# Fitting a minibinder to a Rhizobium AbiEii toxin

Let's begin with the surface the binder covered: a stretch of hydrophobic side chains, contributed by helices and neighboring loops, with charged residues scattered among them. It belonged to our target, the nucleotidyl transferase AbiEii toxin of a type IV toxin-antitoxin system from Rhizobium.

The target sequence: MIFDLRVPKDLGAFLRIVAEEMKVAPMLVEKDYWIMHCLYGLQQLEMQFELKGGTSLFKGYRIINRFSEDIDICIEPPEVMGVKTGPNHDKPAHREGRKAFYDWLAETITIDGIKSIERDTEFDNESYRSGGVRLYYAEAIGVRSDLKAGVLLEAGFEPH

The starting minibinder, 64 residues long: MKEKEKKFKKGVRKTAKKEIKQIRKDLKNESKEEIDRAIKTVLYYAELIITMFKVYERMEEEEQ

Predicted complex (target, then binder):
Amino acid sequence: MIFDLRVPKDLGAFLRIVAEEMKVAPMLVEKDYWIMHCLYGLQQLEMQFELKGGTSLFKGYRIINRFSEDIDICIEPPEVMGVKTGPNHDKPAHREGRKAFYDWLAETITIDGIKSIERDTEFDNESYRSGGVRLYYAEAIGVRSDLKAGVLLEAGFEPH
Amino acid sequence: MKEKEKKFKKGVRKTAKKEIKQIRKDLKNESKEEIDRAIKTVLYYAELIITMFKVYERMEEEEQ
């Protein structure tokens, strides 16, 4: 079953109560909450994607051990966009098509409680077979400088 | 209320058991320590999800 949790009215109180019961730092609970909430929101968008390495609720056991690697997906672009994702699609126009898909993805994603969505081109590779999007939420718990802001979504076209 | 929570817990724990089976297959050539760490991680997140559901339902009821 997918984690079906809407944004609580008092997110700060919710996160603090959960953290107390789990005996962990509230700011770690906040990040994990938003990762899971964004995963649920992505599934509600009717896009054709899978989490890399499977589709399980707990798929993130590798992701969870690496806070800086939030969400990593394999996605199938809408057919109407004509995106060329095959291993031999190396023409400049093919790369530009994949780049445009990532821009479209950042403009198309809508998730309750996410304030803004931006491209993170530091996670694009040269062939645009990998691309990054950041999903920013309003922090209810204090911010630590050693945690990267928002939830990173990294998208590719090939299962690993 | 209690029935919804019980069903959710059962579903999360069933999924966790499936993941643990998959971990044992995928990591069968790894050290016992690496396998145990992966299993602990799955169990931790299963309990986190169950706890979030419980706290969320309790707070929603208090607001009614």
């Amino acid at each position: 079953m997918i984690f079906d949790l809407r944004v609580p009215k008092d997110l700060g109180a919710f996160l603090r109560i959960v953290a107390e019961e789990m005996k962990v730092a509230p700011m770690l609970v906040e990040k994990d909450y938003w990762i899971m909430h964004c995963l649920y929101g992505l599934q509600q968008l009717e896009m054709q994607f899978e989490l890399k390495g499977g589709t399980s609720l707990f798929k993130g056991y590798r992701i969870i051990n690496r806070f800086s690697e939030d969400i990593d997906i394999c996605i199938e672009p809408p057919e109407v966009m004509g995106v060329k994702t095959g291993p031999n699609h190396d023409k400049p126009a093919h790369r530009e098509g994949r780049k445009a898909f990532y821009d479209w993805l950042a403009e198309t994603i809508t998730i309750d409680g996410i304030k803004s969505i931006e491209r993170d081109t530091e996670f694009d590779n040269e062939s645009y077979r990998s691309g990054g999007v950041r999903l920013y939420y309003a922090e209810a718990i204090g911010v630590r400088s050693d945690l990267k802001a928002g939830v990173l979504l990294e998208a590719g076209f090939e299962p690993h | 209320m209690k029935e919804k929570e019980k069903k959710f817990k059962k579903g999360v724990r069933k999924t966790a058991k499936k993941e643990i089976k998959q971990i044992r297959k995928d990591l069968k050539n790894e050290s016992k320590e690496e396998i145990d760490r992966a299993i602990k991680t799955v169990l931790y997140y299963a309990e986190l999800i169950i706890t979030m559901f419980k706290v969320y339902e309790r707070m929603e009821e208090e607001e009614q």

The binder's second helix made most of the contacts, running from target Tyr61 and Ile64, past Asp32 and Met22, to Phe14 and the target's N-terminal loop. Its first helix lay mainly against target Phe58.

Nothing was measured in a lab; every structure and every effect came from computational prediction. A script chose the mutations, and each trial was built on the running best and compared with it.

## The far end of helix 2 and its neighbors

Trial 1 changed binder Arg37 to Leu, Val55 to Tyr, Tyr56 to Asn and Arg58 to Tyr. The bottom line was far poorer predicted binding. Arg37 had only grazed the target, but Val55 had rested on target Phe14, Ile17 and Val18, Tyr56 had covered the N-terminal loop, and Arg58 had formed a salt bridge with target Glu21. The variant could not be placed reliably, so crowding at position 55 and the missing charge at 58 were only possible explanations.

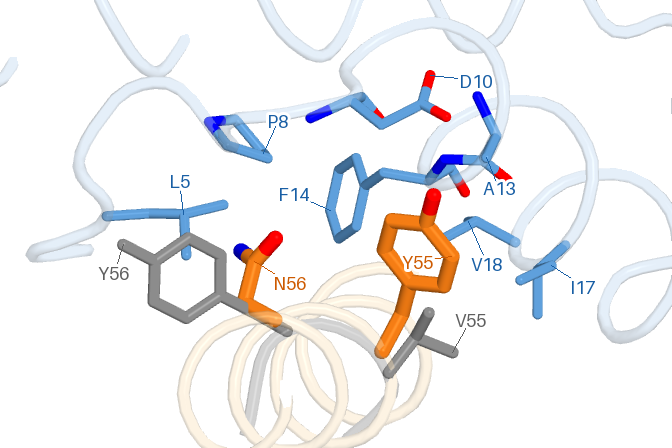
Val55 to Tyr and Tyr56 to Asn, overlaid on the earlier pose, with old side chains gray, new ones orange, and target residues including Leu5, Phe14 and Ile17 blue. Throughout, dashed lines are the polar contacts of just the one model drawn; only those that persist from model to model count as bonds in the text.

Trial 2 changed binder Ile49 to Ala. Relative to the running best, this made an equivalent binder in the prediction. From the middle of helix 2, isoleucine had reached target Phe3, Met36, Leu57 and Phe58, whereas alanine only brushed Phe3 and Met36. That packing was apparently dispensable. As with any tie, the mutation was not kept.

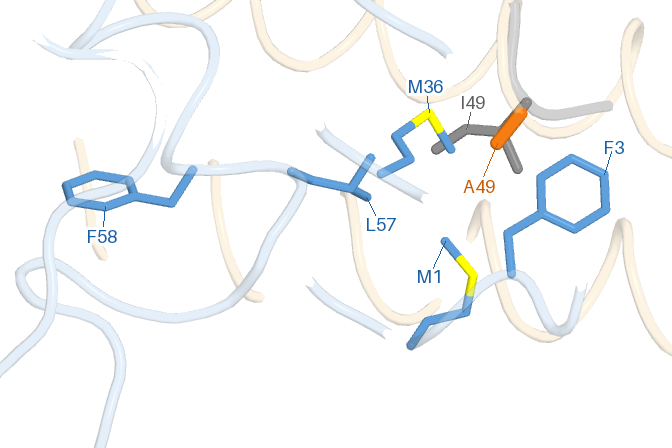
Ile49 to Ala, with target Phe3, Met36, Leu57 and Phe58.

Trial 3 changed Arg58 to Met. In this binder, the mutation sharply reduced predicted binding. Arginine had paired with target Glu21, and without it no dependable pose emerged. Methionine offered length but no charge, which suggested that the salt bridge helped anchor this end of the helix.

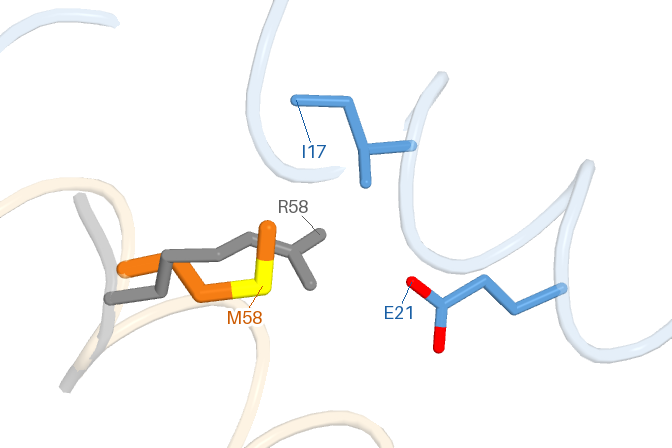
Arg58 to Met, overlaid on the earlier pose beside target Ile17 and Glu21.

## The hydrophobic center and its flanks

Trial 4 changed binder Met52 to Trp. The upshot was much poorer predicted binding. Methionine had nestled among target Phe14, Val18, Tyr33 and Met36, and the tryptophan variant found no convincing placement. A pocket suited to a slender, flexible chain probably had no room for a rigid double ring.

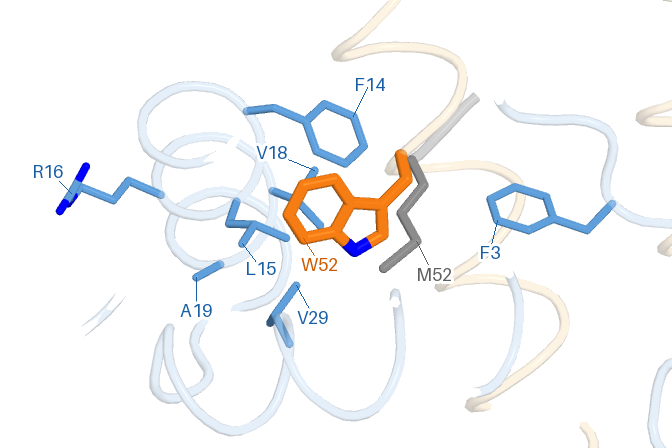
Met52 to Trp, overlaid on the earlier pose near target Phe14, Val18 and Val29.

Trial 5 combined binder Glu47 to Trp, Met52 to Val, Lys54 to Arg and Glu63 to Lys. Against the running best, this was predicted to be a far poorer binder. Glu47 had touched target Met22, Lys54 had paired with target Glu21, and Glu63 had lain against target Lys9; the new contacts were uncertain. Valine may have underfilled the pocket around position 52, and the new lysine may have repelled target Lys9, but neither effect was isolated.

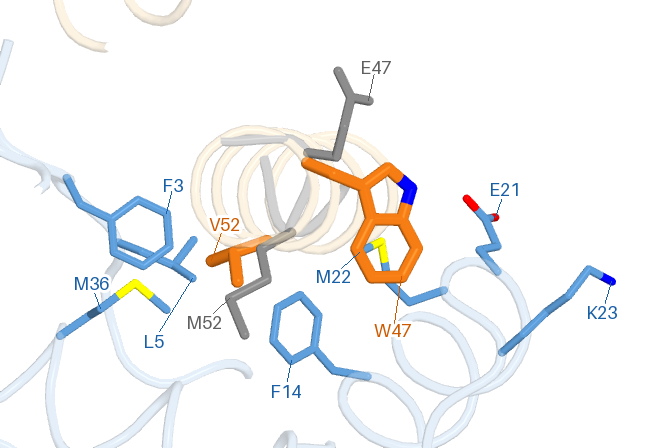
Met52 to Val and Glu47 to Trp, overlaid on the earlier pose near target Phe14, Met22 and Met36.

Trial 6 changed Thr15 to Val on helix 1. In this binder, the swap did not appreciably alter predicted binding. Threonine had leaned on target Phe58, while valine, similar in size but without the hydroxyl, merely grazed target Met1. The original contact seemed to contribute little.

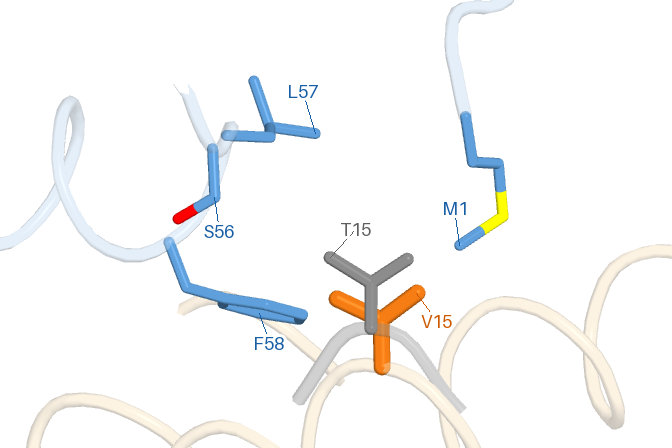
Thr15 to Val, with target Met1, Leu57 and Phe58.

Trial 7 changed binder Tyr44 to Trp, Ala46 to Leu, Leu48 to Val and Ile49 to Met. The net result was poorer predicted binding. Tryptophan stayed on target Met22 and Val24 and added a hydrogen bond to Asp32, but packing thinned elsewhere. Position 46 lost target Phe58, position 48 kept target Met22 but lost Asp32, and position 49 retained only target Leu57. Binder Tyr56 also slipped off target Arg6. Together, these losses plausibly outweighed the new bond.

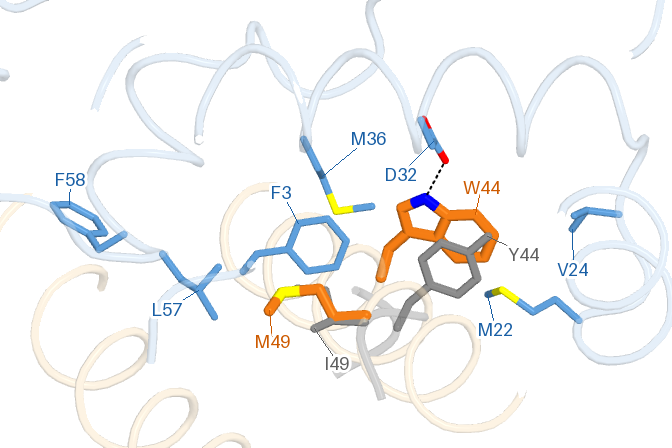
Ile49 to Met and Tyr44 to Trp, with target Met22, Val24, Asp32 and Leu57.

Trial 8 changed binder Val12 to Ala, Glu19 to Ala, Tyr45 to Leu and Met52 to Arg. Relative to the running best, the modelled binder was far poorer. Val12 and Glu19 had sat by target Phe58, and Tyr45 had hydrogen-bonded to target Asp32. With no trustworthy pose to inspect, a likely suspect was the charge introduced into the hydrophobic pocket at position 52, though the other mutations could have contributed.

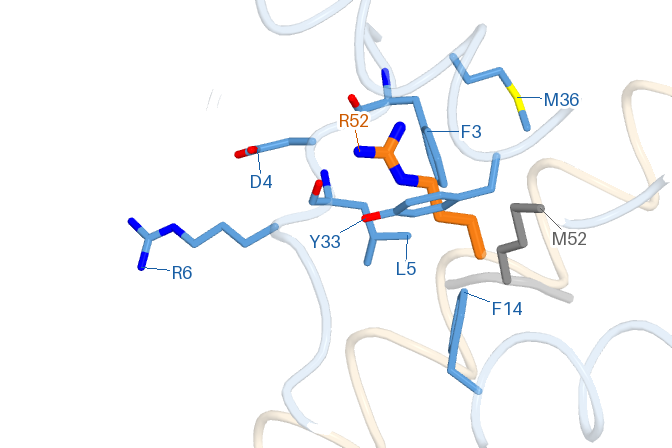
Met52 to Arg, overlaid on the earlier pose near target Phe14, Tyr33 and Met36.

Trial 9 changed Tyr45 to Glu, Leu48 to Glu, Met52 to Thr and Tyr56 to Val. In this binder, the set greatly reduced predicted binding. Tyr45 and Leu48 had both rested against target Asp32, so glutamates there could have repelled it. The smaller residues at 52 and 56 may also have given up packing on target Phe14. The pose was too uncertain to check either idea.

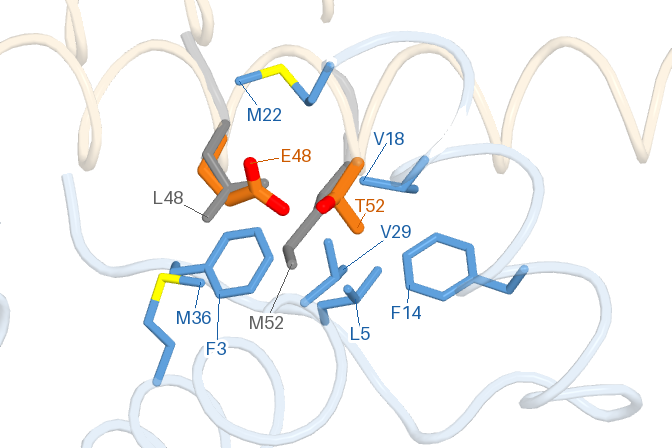
Met52 to Thr and Leu48 to Glu, overlaid on the earlier pose near target Phe14, Val18 and Met22.

## Around target Phe58, Tyr61 and Asp32

Trial 10 changed binder Glu19 to Asp. The bottom line was essentially unchanged predicted binding. The shorter acid still reached target Phe58 from helix 1, which may explain the tolerance. Binder Thr41 lost touch with target Ile64 at no evident cost.

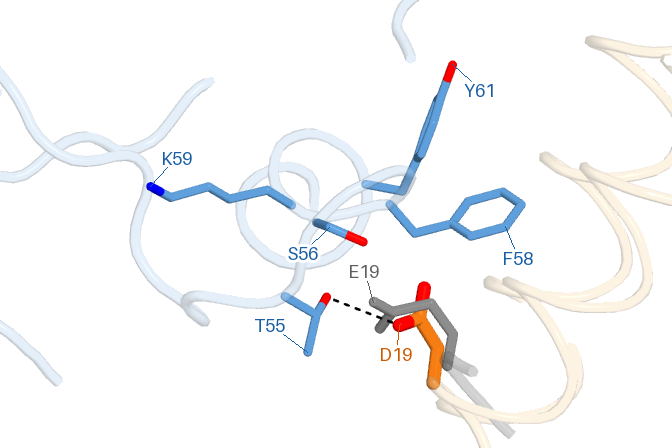
Glu19 to Asp, with target Phe58, Lys59 and Tyr61.

Trial 11 changed binder Tyr45 to Met. Compared with the running best, this gave a binder predicted to be about equal. Tyrosine had lain against target Asp32 and Ile64 and hydrogen-bonded to the aspartate. Methionine settled against target Tyr61 instead, so either the bond mattered little or the new packing made up for it.

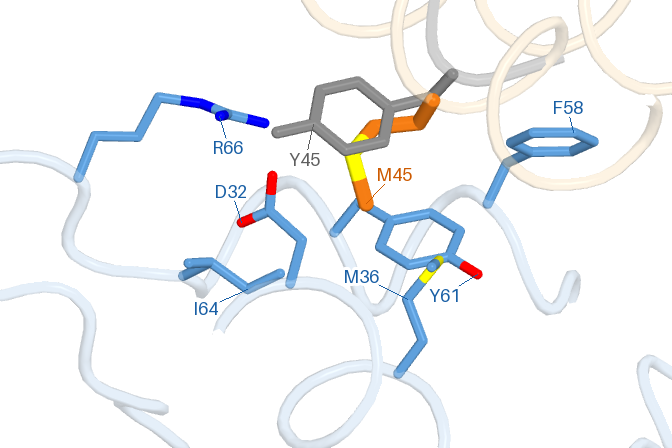
Tyr45 to Met, with target Asp32, Tyr61 and Ile64.

Trial 12 changed Tyr45 to Ile. In this binder, that left computed binding much as it was. Isoleucine traded tyrosine's contacts for the rings of target Phe58 and Tyr61. The position apparently accepted quite different hydrophobic shapes, and the starting design remained the running best.

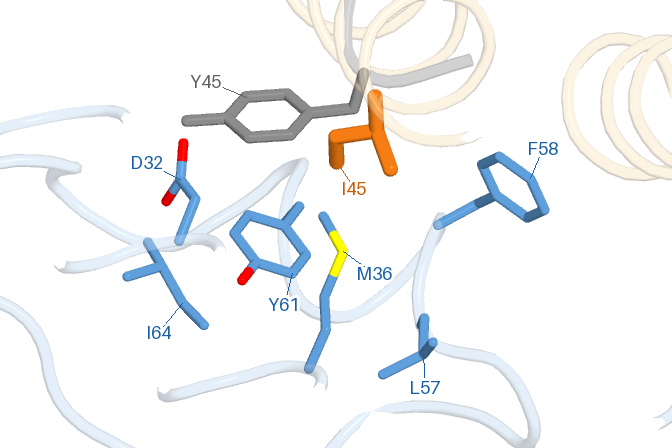
Tyr45 to Ile, with target Asp32, Phe58 and Tyr61.

## The target's N-terminal loop and the interface edges

Trial 13 changed binder Thr15 to Glu, Ile23 to Val, Phe53 to Tyr and Tyr56 to Gln. The upshot was improved predicted binding, and all four mutations entered the running best. On helix 1, Glu15 stayed against target Phe58, while the shorter Val23 let go of target Tyr61.

On helix 2, Tyr53 met target Phe3, where phenylalanine had made no lasting contact. Gln56 gave up tyrosine's packing on target Pro8 and Phe14, kept Leu5, and hydrogen-bonded to the backbone of Asp4 and Arg6. Binder Met52 also gained target Leu5. An amide able to donate and accept hydrogen bonds was a natural partner for exposed loop backbone, but the gain could be credited only to the whole set.

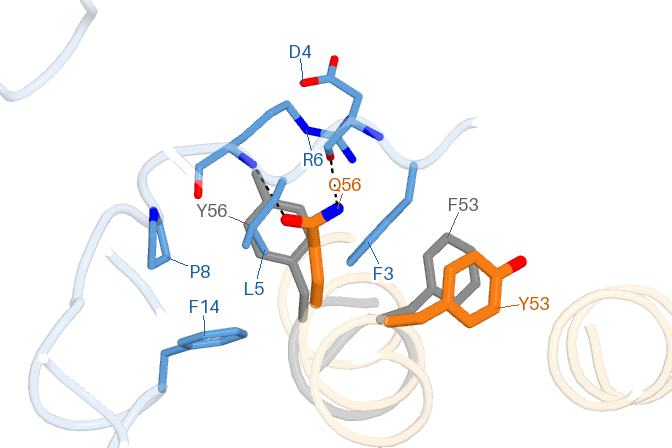
Tyr56 to Gln and Phe53 to Tyr, with target Phe3, Asp4, Leu5 and Arg6.

Trial 14 changed binder Glu19 to Met, Tyr44 to Trp, Tyr45 to Thr and Ile49 to Met. Relative to the new running best, the prediction was an equivalent binder. Glu19 had by now formed a salt bridge with target Arg62, and both tyrosines had hydrogen-bonded to target Asp32. Those links disappeared, but Trp44 added target Val24, Thr45 moved to target Tyr61, Met49 added target Leu57 and Phe58, and binder Val12 reached target Met1. Packing may have compensated for the polar losses.

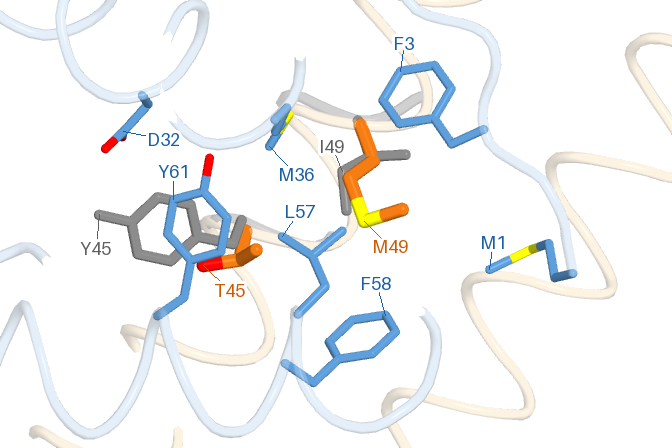
Ile49 to Met and Tyr45 to Thr, with target Phe3, Met36, Phe58 and Tyr61.

Trial 15 changed Gly11 to Leu, Ala16 to Gly, Tyr44 to Phe and Met59 to Lys. In this binder, the combination cut predicted binding severely, leaving no reliable pose. Leucine added bulk near target Met1, glycine may have loosened helix 1 beside target Phe58, and lysine put a charge where methionine had covered target Phe14. Phenylalanine could not hydrogen-bond to target Asp32, though trial 14 had shed that bond without a net penalty.

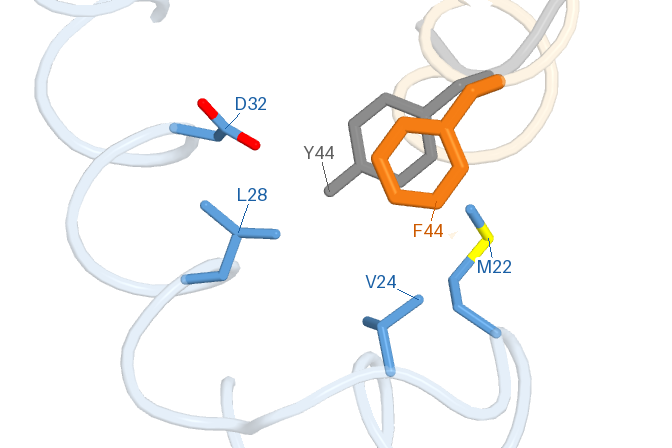
Tyr44 to Phe, overlaid on the earlier pose near target Met22, Val24 and Asp32.

Trial 16 changed binder Phe8 to Leu, Glu19 to Asp, Asp26 to Glu and Gln56 to Ala. On balance, predicted binding was unaffected. Leu8 lost target Phe3, Glu26 stayed peripheral, and Ala56 touched target Leu5 and Phe14 without glutamine's hydrogen bonds. Meanwhile, Asp19 exchanged the salt bridge for bonds to the backbone of target Leu57 and Phe58, and binder Tyr53 bonded to the backbone of target Asp4. Amid other shifts in packing, these new bonds may have replaced the old.

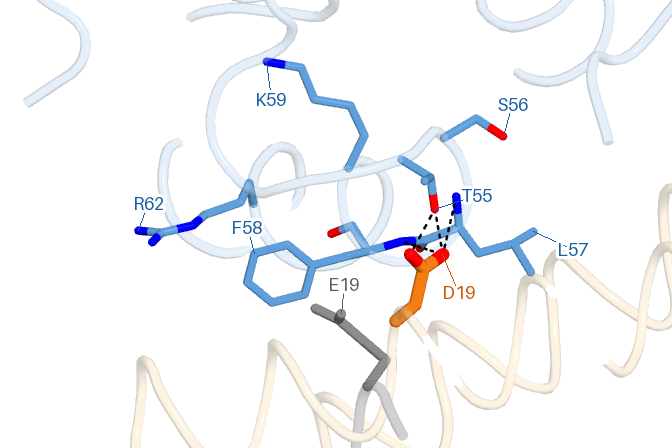
Glu19 to Asp, with target Leu57, Phe58 and Arg62.

Trial 17 changed binder Val12 to Thr. Relative to the running best, this made a better binder in the prediction, and it was kept. Valine had rested on target Phe58 from helix 1, whereas threonine, with a hydroxyl in place of a methyl, only skimmed target Met1 and Phe58. Binder Tyr44 also lost its hydrogen bond to target Asp32. The contacts did not explain the improvement.

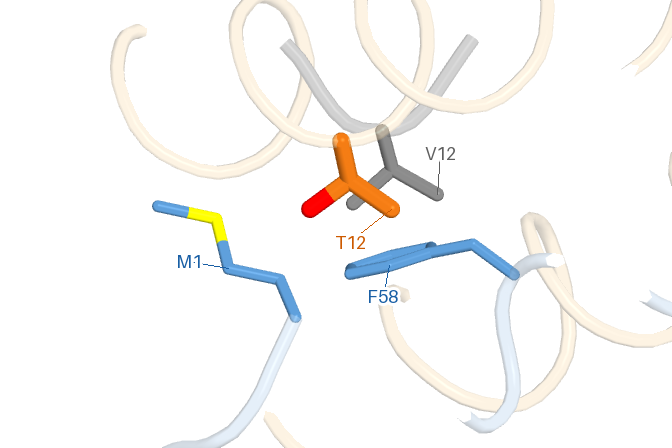
Val12 to Thr, with target Met1 and Phe58.

## The whole interface

The overall best carried Val12 to Thr, Thr15 to Glu, Ile23 to Val, Phe53 to Tyr and Tyr56 to Gln. It was predicted to bind better than the start, through a confidently modelled interface that also included a salt bridge from binder Glu60 to target Arg6.

Its sequence: MKEKEKKFKKGTRKEAKKEIKQVRKDLKNESKEEIDRAIKTVLYYAELIITMYKVQERMEEEEQ

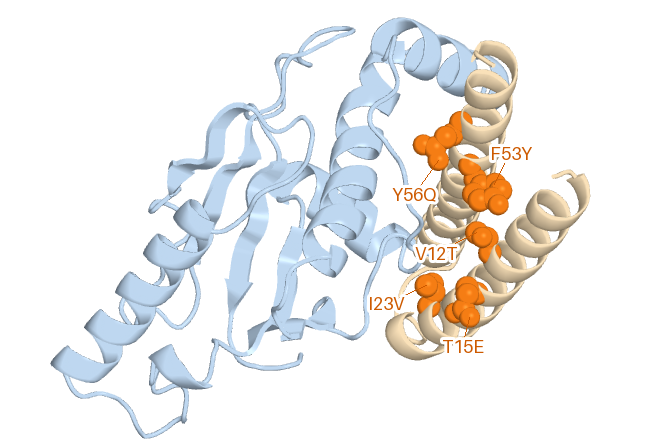
The final complex, with the target pale blue, the binder pale orange, and side chains that differ from the start as orange spheres.

So what did this target want? The predictions favored a slender hydrophobic side chain at binder position 52, with methionine sitting among target Phe14, Val18, Tyr33 and Met36, and an arginine at 58 facing target Glu21. Every variant that replaced either fared far worse, although only Met52 to Trp and Arg58 to Met were tested alone. Binder Leu48, Thr51, Val55 and Met59 supplied the surrounding packing, but their separate contributions were never isolated.

At the target's N-terminal loop, the predictions favored a combination containing binder Tyr53 and a backbone-binding Gln56, though alanine at 56 was tolerated alongside other changes. Threonine was preferred to valine at binder position 12, while positions 15, 19, 45 and 49 allowed some variety.

The clearest things to avoid were a bulky ring at binder position 52 and loss of the positive charge at 58. More tentatively, from combined mutations, the predictions argued against short or charged residues at 52, acids facing target Asp32, and a lysine over target Phe14.